Mutating a nanobody against acyl-CoA synthetase

Target, acyl-CoA synthetase from Enterobacterales: MSQQGLEALLRPKSIAVIGASMKPHRAGYLMMRNLLAGGFNGPVLPVTPAWKAVLGVMAWPDIASLPFTPDLAILCTNASRNPALLDALGAKGCKRALSFLLHVAT

Starting nanobody, numbered sequentially along the chain: QVQLVETGGGLVQAGGSLRLSCAASGRTSGIAIVAWFRQAPGTEREFVALILRERIKIYADSVKGRFVISRDNDKNMAYLQMNSLKSEDTAIYYCGAILDDGSVLDVSPPGIDYWGQGTQVTVSS

Structure prediction before any mutation:
Amino acid sequence: MSQQGLEALLRPKSIAVIGASMKPHRAGYLMMRNLLAGGFNGPVLPVTPAWKAVLGVMAWPDIASLPFTPDLAILCTNASRNPALLDALGAKGCKRALSFLLHVAT
Amino acid sequence: QVQLVETGGGLVQAGGSLRLSCAASGRTSGIAIVAWFRQAPGTEREFVALILRERIKIYADSVKGRFVISRDNDKNMAYLQMNSLKSEDTAIYYCGAILDDGSVLDVSPPGIDYWGQGTQVTVSS
Repeated sequence: MSQQGLEALLRPKSIAVIGASMKPHRAGYLMMRNLLAGGFNGPVLPVTPAWKAVLGVMAWPDIASLPFTPDLAILCTNASRNPALLDALGAKGCKRALSFLLHVAT
Repeated sequence: QVQLVETGGGLVQAGGSLRLSCAASGRTSGIAIVAWFRQAPGTEREFVALILRERIKIYADSVKGRFVISRDNDKNMAYLQMNSLKSEDTAIYYCGAILDDGSVLDVSPPGIDYWGQGTQVTVSS
């Protein structure tokens, strides 16, 4: 029974944004803006090798370097990276993830 | 299975408001995400807003501050309140639902488990 997985999706207490970005057209930027401006009151952890901070929040270069295990990870990266990212999330103990990509012309 | 029906579309003058409704029926208890997409002629469906359960709301930049997504689980309804409408908001609006099956949930048109038939919104100047 994955009761912790259900709770992490239904009521996450912390969220990591994998592929957080300062580039305004990217899904990782939109996700960070929405989480910071919305009603979510827990830690938001940007994960990116490209920036030390995203929208003023300290960023972490990879999943392994996160200071604690997030309840929910939001994958804002190219889907081809998902198998490796899910392996890293599993090693970190993160039980739930969702993929959020904007379908914009590239 | 789940069926979704959108209502509330119509013709409205720029600056006006509409409230779209998405009624869910069938095995609705597993719905984790309700999302609104829109499609203008000659374009692909574009993300408008989503709500994860009743708490986390994510909006496209083009609608943030003007549109409000909400959900009433007791009535199996989701809503999109659209304020300060502009002509570029003209589109067919679709609601979509994603069931929680314990996997990685994909919030994109291919990852939507069920779609409604769409409701037309036309904003005139």

All structures and binding effects here, however plausible, are computed rather than measured.

1. The binder's Ile56 (CDR2) rests on target Pro12, while Pro110 (CDR3) makes no lasting contact. What happens to binding with Ile56→Pro + Pro110→Gly? Prediction: Binding decreases. Pro56 meets target Ile15 and Leu35 instead, and binder Ser103 loses its hydrogen bond to target Arg96. Both mutations alter backbone flexibility, so either could be responsible.

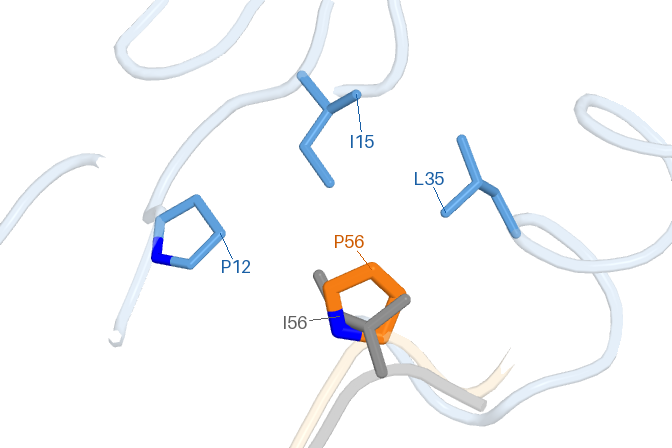
Ile56→Pro near target Pro12, Ile15 and Leu35, with the old side chain gray, the new one orange and target residues blue. Dashes in these pictures mark polar contacts in a single prediction; some don't hold up in repeat predictions, and the text doesn't count them.

2. Binder Ala32 (CDR1) grazes target Leu9. Which binds more strongly, Ala32→Pro or the working design, still the starting sequence? Prediction: The working design, by far. The variant finds no reliable pose, perhaps because this position suits a small residue with an ordinary backbone.

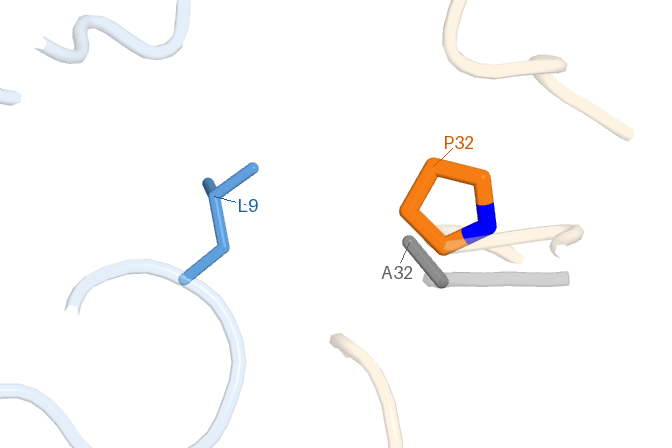
The Ala32→Pro site beside target Leu9.

3. Binder Ile58 (CDR2) lies against target Met31, Asn34 and Phe100. Does Ile58→Leu sacrifice binding strength? Prediction: Yes, a great deal, and no convincing complex emerges. Leucine is just as hydrophobic but branches farther from the backbone, so shape probably matters here.

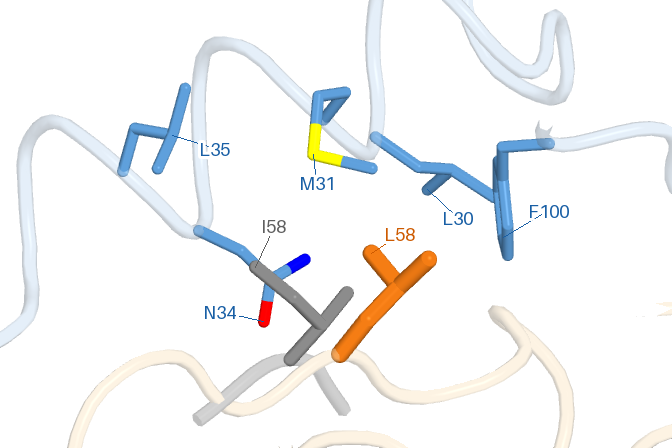
The Ile58→Leu site among target Met31, Asn34 and Phe100.

4. Binder Arg53 (CDR2) leans on target Leu10, and Pro110 has no steady partner. Is Arg53→Lys + Pro110→Ile good or bad for binding? Prediction: Bad; binding drops. Lys53 only brushes Leu10, and Ile110 finds no partner either. Arginine's broader side chain may cover the leucine better, though losing the proline could also be the cause.

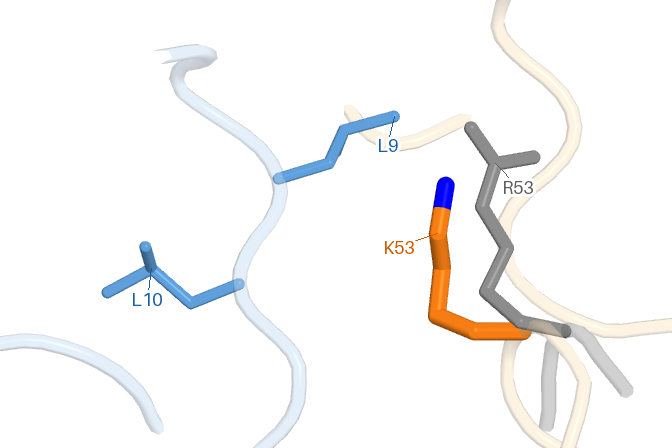
Arg53→Lys beside target Leu9 and Leu10.

5. Binder Ile33 (CDR1) and Ser108 (CDR3) lightly touch target Leu98 and Leu101, respectively. What would you expect from Ile33→Thr + Ser108→Arg? Prediction: Expect much weaker binding, with no dependable pose. Both put more polar groups near target leucines, and arginine adds bulk, but their effects cannot be separated.

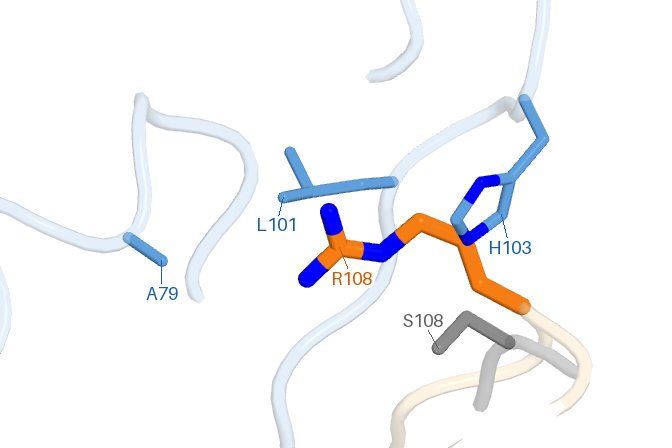
Ser108→Arg laid onto the earlier design's pose, near target Ala79, Leu101 and His103.

6. In CDR3, Asp100 contacts target Leu9 and forms a salt bridge with target Arg96, which binder Gly102 just reaches. Would Asp100→Ile + Gly102→Gln mature affinity? Prediction: No, it erodes affinity. Ile100 settles on target Leu6 and Leu10, and Gln102 grazes target Met1. Arg96 loses both the salt bridge and its hydrogen bond from binder Ser103, which the new contacts apparently fail to repay.

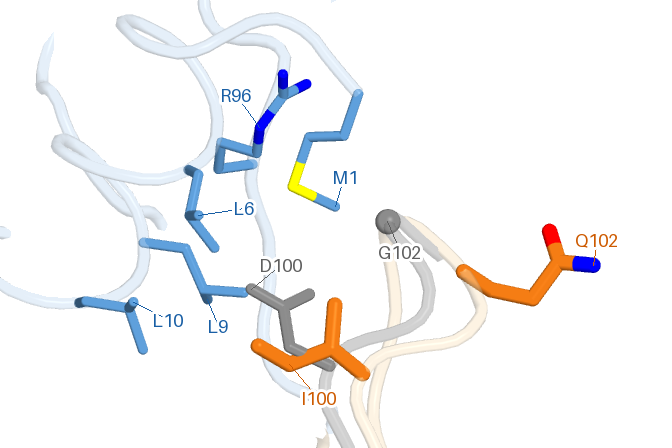
Asp100→Ile + Gly102→Gln with target Met1, Leu6, Leu10 and Arg96.

7. Binder Leu105 (CDR3) sits on target Leu9 and pairs its backbone with Ala97 and Ser99 of a target strand. What happens to binding with Leu105→Val? Prediction: Binding decreases sharply. Val105 touches Leu98 and keeps the Ser99 bond, but lets go of Leu9 and Ala97. Valine may be too short to fill this hydrophobic space.

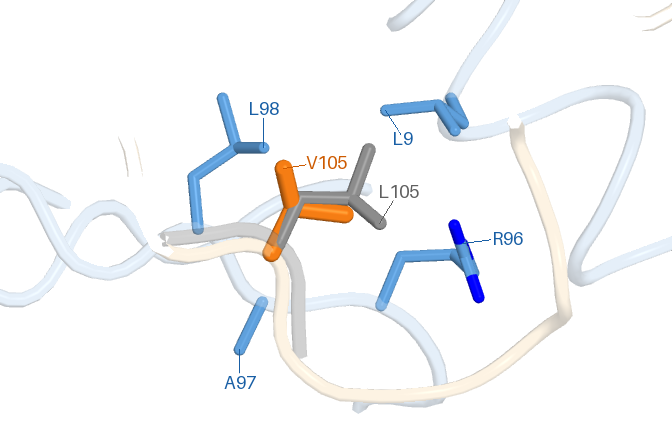
Leu105→Val with target Leu9, Ala97 and Leu98.

8. Binder Ile56 contacts target Pro12, and the backbone of Ser103 (CDR3) hydrogen-bonds to target Arg96. Which binds more strongly, Ile56→Leu + Ser103→Gly or the working design? Prediction: The variant appears stronger and becomes the working design. Leu56 lies on target Leu35, Gly103 keeps the Arg96 bond, which needs no side chain, and binder Asp106 meets target Ser99. Leucine may fit better, or glycine may relax the loop. Reaching Leu35 is no guarantee, since Pro56 does so too.

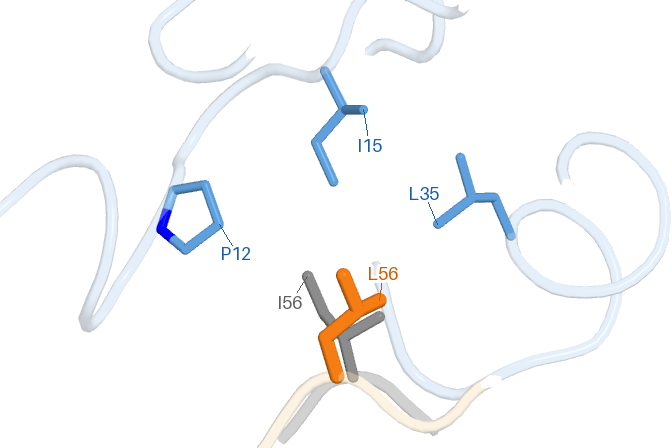
Ile56→Leu near target Pro12, Ile15 and Leu35.

9. Binder Ala32 makes only glancing contact with target Leu9. Does Ala32→Ile sacrifice binding strength? Prediction: Yes, strength is lost. Ile32 presses against target Leu9 and Leu10, but binder Asp100 comes off Leu9. The added bulk may crowd its neighbours.

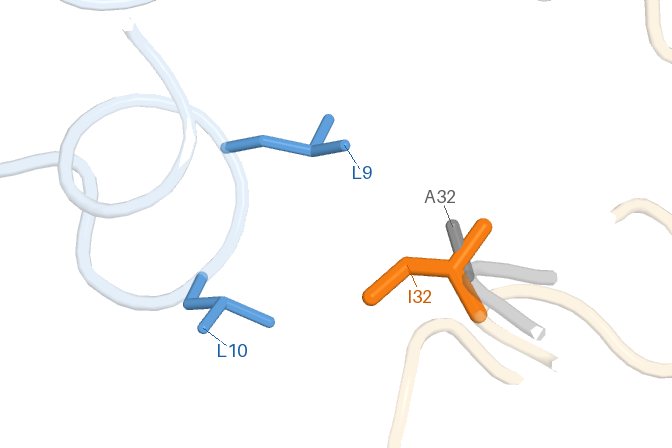
Ala32→Ile beside target Leu9 and Leu10.

10. Binder Pro109 (CDR3) has no lasting contact with the target. Is Pro109→Ile good or bad for binding? Prediction: Good; affinity rises, and the mutation joins the working design. Ile109 also stays clear of the target. Binder Leu56 gains target Ile15, while binder Asp100 and Asp106 slip off target Leu9 and Ser99. These shifts do not clearly explain the gain, which may come from loop conformation.

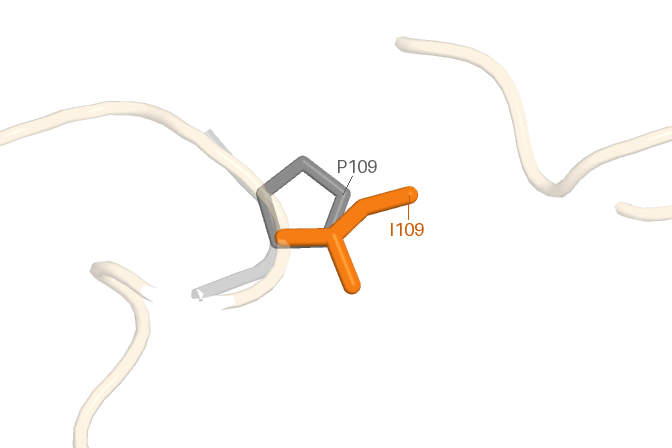
Pro109→Ile, with no target residue close enough to draw.

11. Binder Leu105 now contacts target Leu9 and Leu98, with backbone bonds to Ala97 and Ser99. What would you expect from Leu105→Val in this background? Prediction: Expect much weaker binding again. Val105 keeps all those partners, though binder Ile33 leaves target Leu98 and binder Arg55 leaves target Arg11. The smaller side chain probably fills the site less completely.

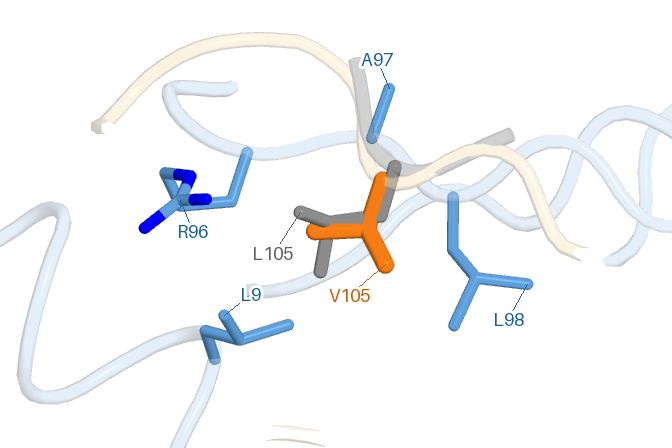
Leu105→Val in the updated design, near target Leu9, Ala97 and Leu98.

12. Binder Asp101 (CDR3) holds no steady contact with the target. Would Asp101→Asn mature affinity? Prediction: No, affinity stays about flat, and the mutation is not kept. Asn101 has no partner either, so the charge seems dispensable. Binder Ile33 and Val107 lose contact with target Leu98 at little apparent cost.

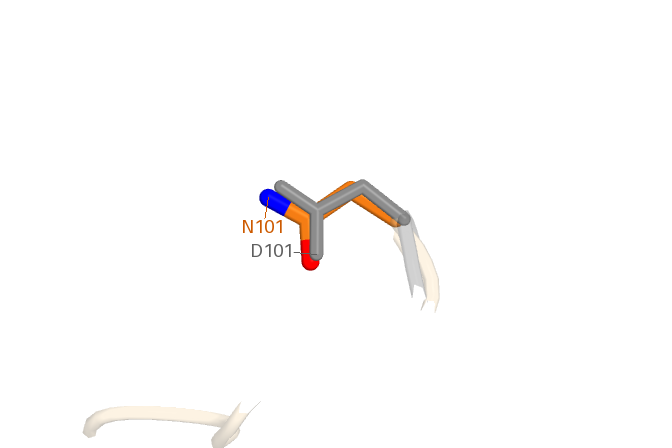
Asp101→Asn, with no target residue within drawing range.

13. Binder Asp106 (CDR3) skims target Ser99. What happens to binding with Asp106→Thr? Prediction: Binding increases, and the working design takes the mutation. Thr106 lightly touches target Ser99 and Leu101, binder Val107 adds a backbone bond to Leu101, and framework Phe37 reaches target Leu102. Threonine favors extended backbones, so it plausibly lengthens the strand pairing, outweighing losses such as binder Ile58's contact with target Phe100.

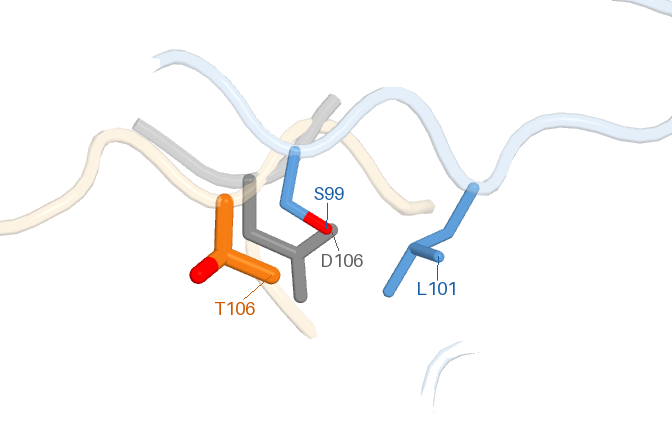
Asp106→Thr beside target Ser99 and Leu101.

14. Binder Ser108 now brushes target Leu101 and Leu102. Which binds more strongly, Ser108→His or the working design? Prediction: The working design, by a wide margin. His108 lies against the target's Leu101 and Val104, but binder Phe37 loses target Leu102 and binder Arg53 loses target Leu9. As with arginine earlier, a large side chain may not fit here.

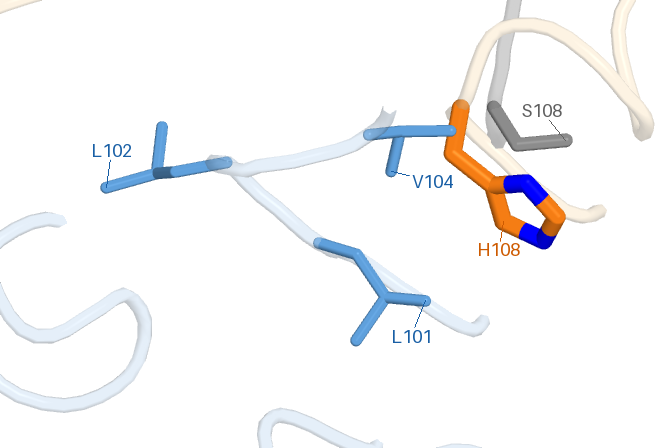
Ser108→His with the target's Leu101, Leu102 and Val104.

15. Binder Leu105 still sits against target Leu9 and Leu98, bonded to the Ala97 and Ser99 backbones. Does Leu105→Ile sacrifice binding strength? Prediction: No, strength is roughly preserved, and the working design keeps leucine. Ile105 retains all those contacts. Isoleucine branches like valine but matches leucine in size, suggesting that valine's problem is volume.

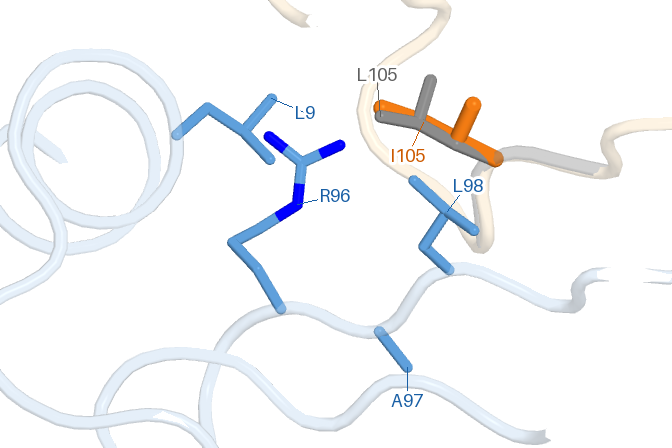
Leu105→Ile with target Leu9, Ala97 and Leu98.

16. Binder Leu50 (CDR2) rests against target Phe100. Is Leu50→Tyr good or bad for binding? Prediction: Bad; binding drops steeply. Tyr50 still meets Phe100, but binder Leu105 loses its backbone bond to target Ala97, and binder Phe37 loses target Leu102. The larger ring may wedge the surfaces out of alignment.

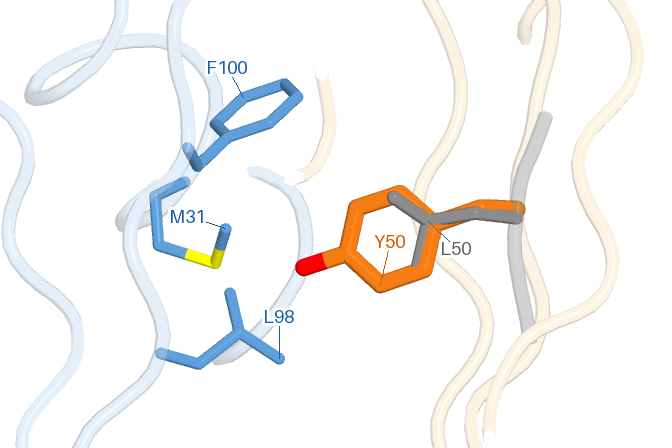
Leu50→Tyr among target Met31, Leu98 and Phe100.

17. Binder Ile33 is in only marginal contact with target Leu98. What would you expect from Ile33→Phe? Prediction: Expect far weaker binding. Phe33 makes fuller contact with Leu98, but binder Phe37, Arg53 and Leu56 lose target Leu102, Leu9 and Ile15, respectively. The ring probably demands more room than the site offers.

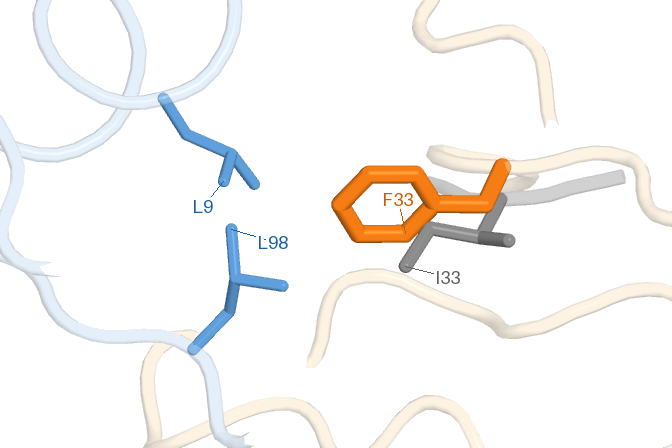
Ile33→Phe beside target Leu9 and Leu98.

The best design carries Ile56→Leu + Ser103→Gly + Asp106→Thr + Pro109→Ile. It is predicted to bind far better than the starting nanobody, through a confidently modelled interface.

Final sequence: QVQLVETGGGLVQAGGSLRLSCAASGRTSGIAIVAWFRQAPGTEREFVALILRERLKIYADSVKGRFVISRDNDKNMAYLQMNSLKSEDTAIYYCGAILDDGGVLTVSIPGIDYWGQGTQVTVSS

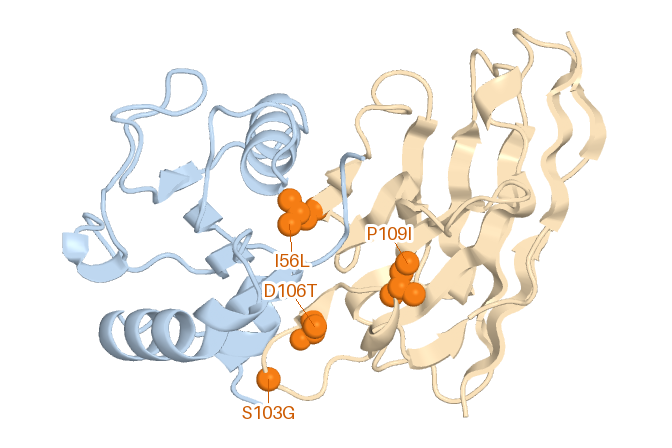
The final complex, with the target pale blue, the binder pale orange and side chains that differ from the start as orange spheres.

What does this target want from a binder? The predictions favor a CDR3 that pairs like a strand, with binder Leu105 and Val107 bonding to the backbone of target Ala97, Ser99 and Leu101. They prefer leucine or isoleucine at binder position 105, threonine over aspartate at 106, and isoleucine over proline at 109. Binder Asp100 and Gly103 hold target Arg96, while framework Asp61 forms a salt bridge with target Arg33.

Around that strand, the predictions favor closely fitted hydrophobic side chains: binder Phe37 and Phe47 on target Leu102, Phe47 and Leu50 on target Phe100, Leu56 on target Ile15 and Leu35, and Ile58 on target Met31 and Asn34. They disfavor extra bulk at binder positions 32, 33, 50 and 108, valine at 105 and leucine at 58. Replacing binder Arg53, Asp100 or Pro110 also looks risky, though these are only tested in paired mutations. A new local contact is a poor guide on its own, since several designs gain one and are still predicted to bind more weakly.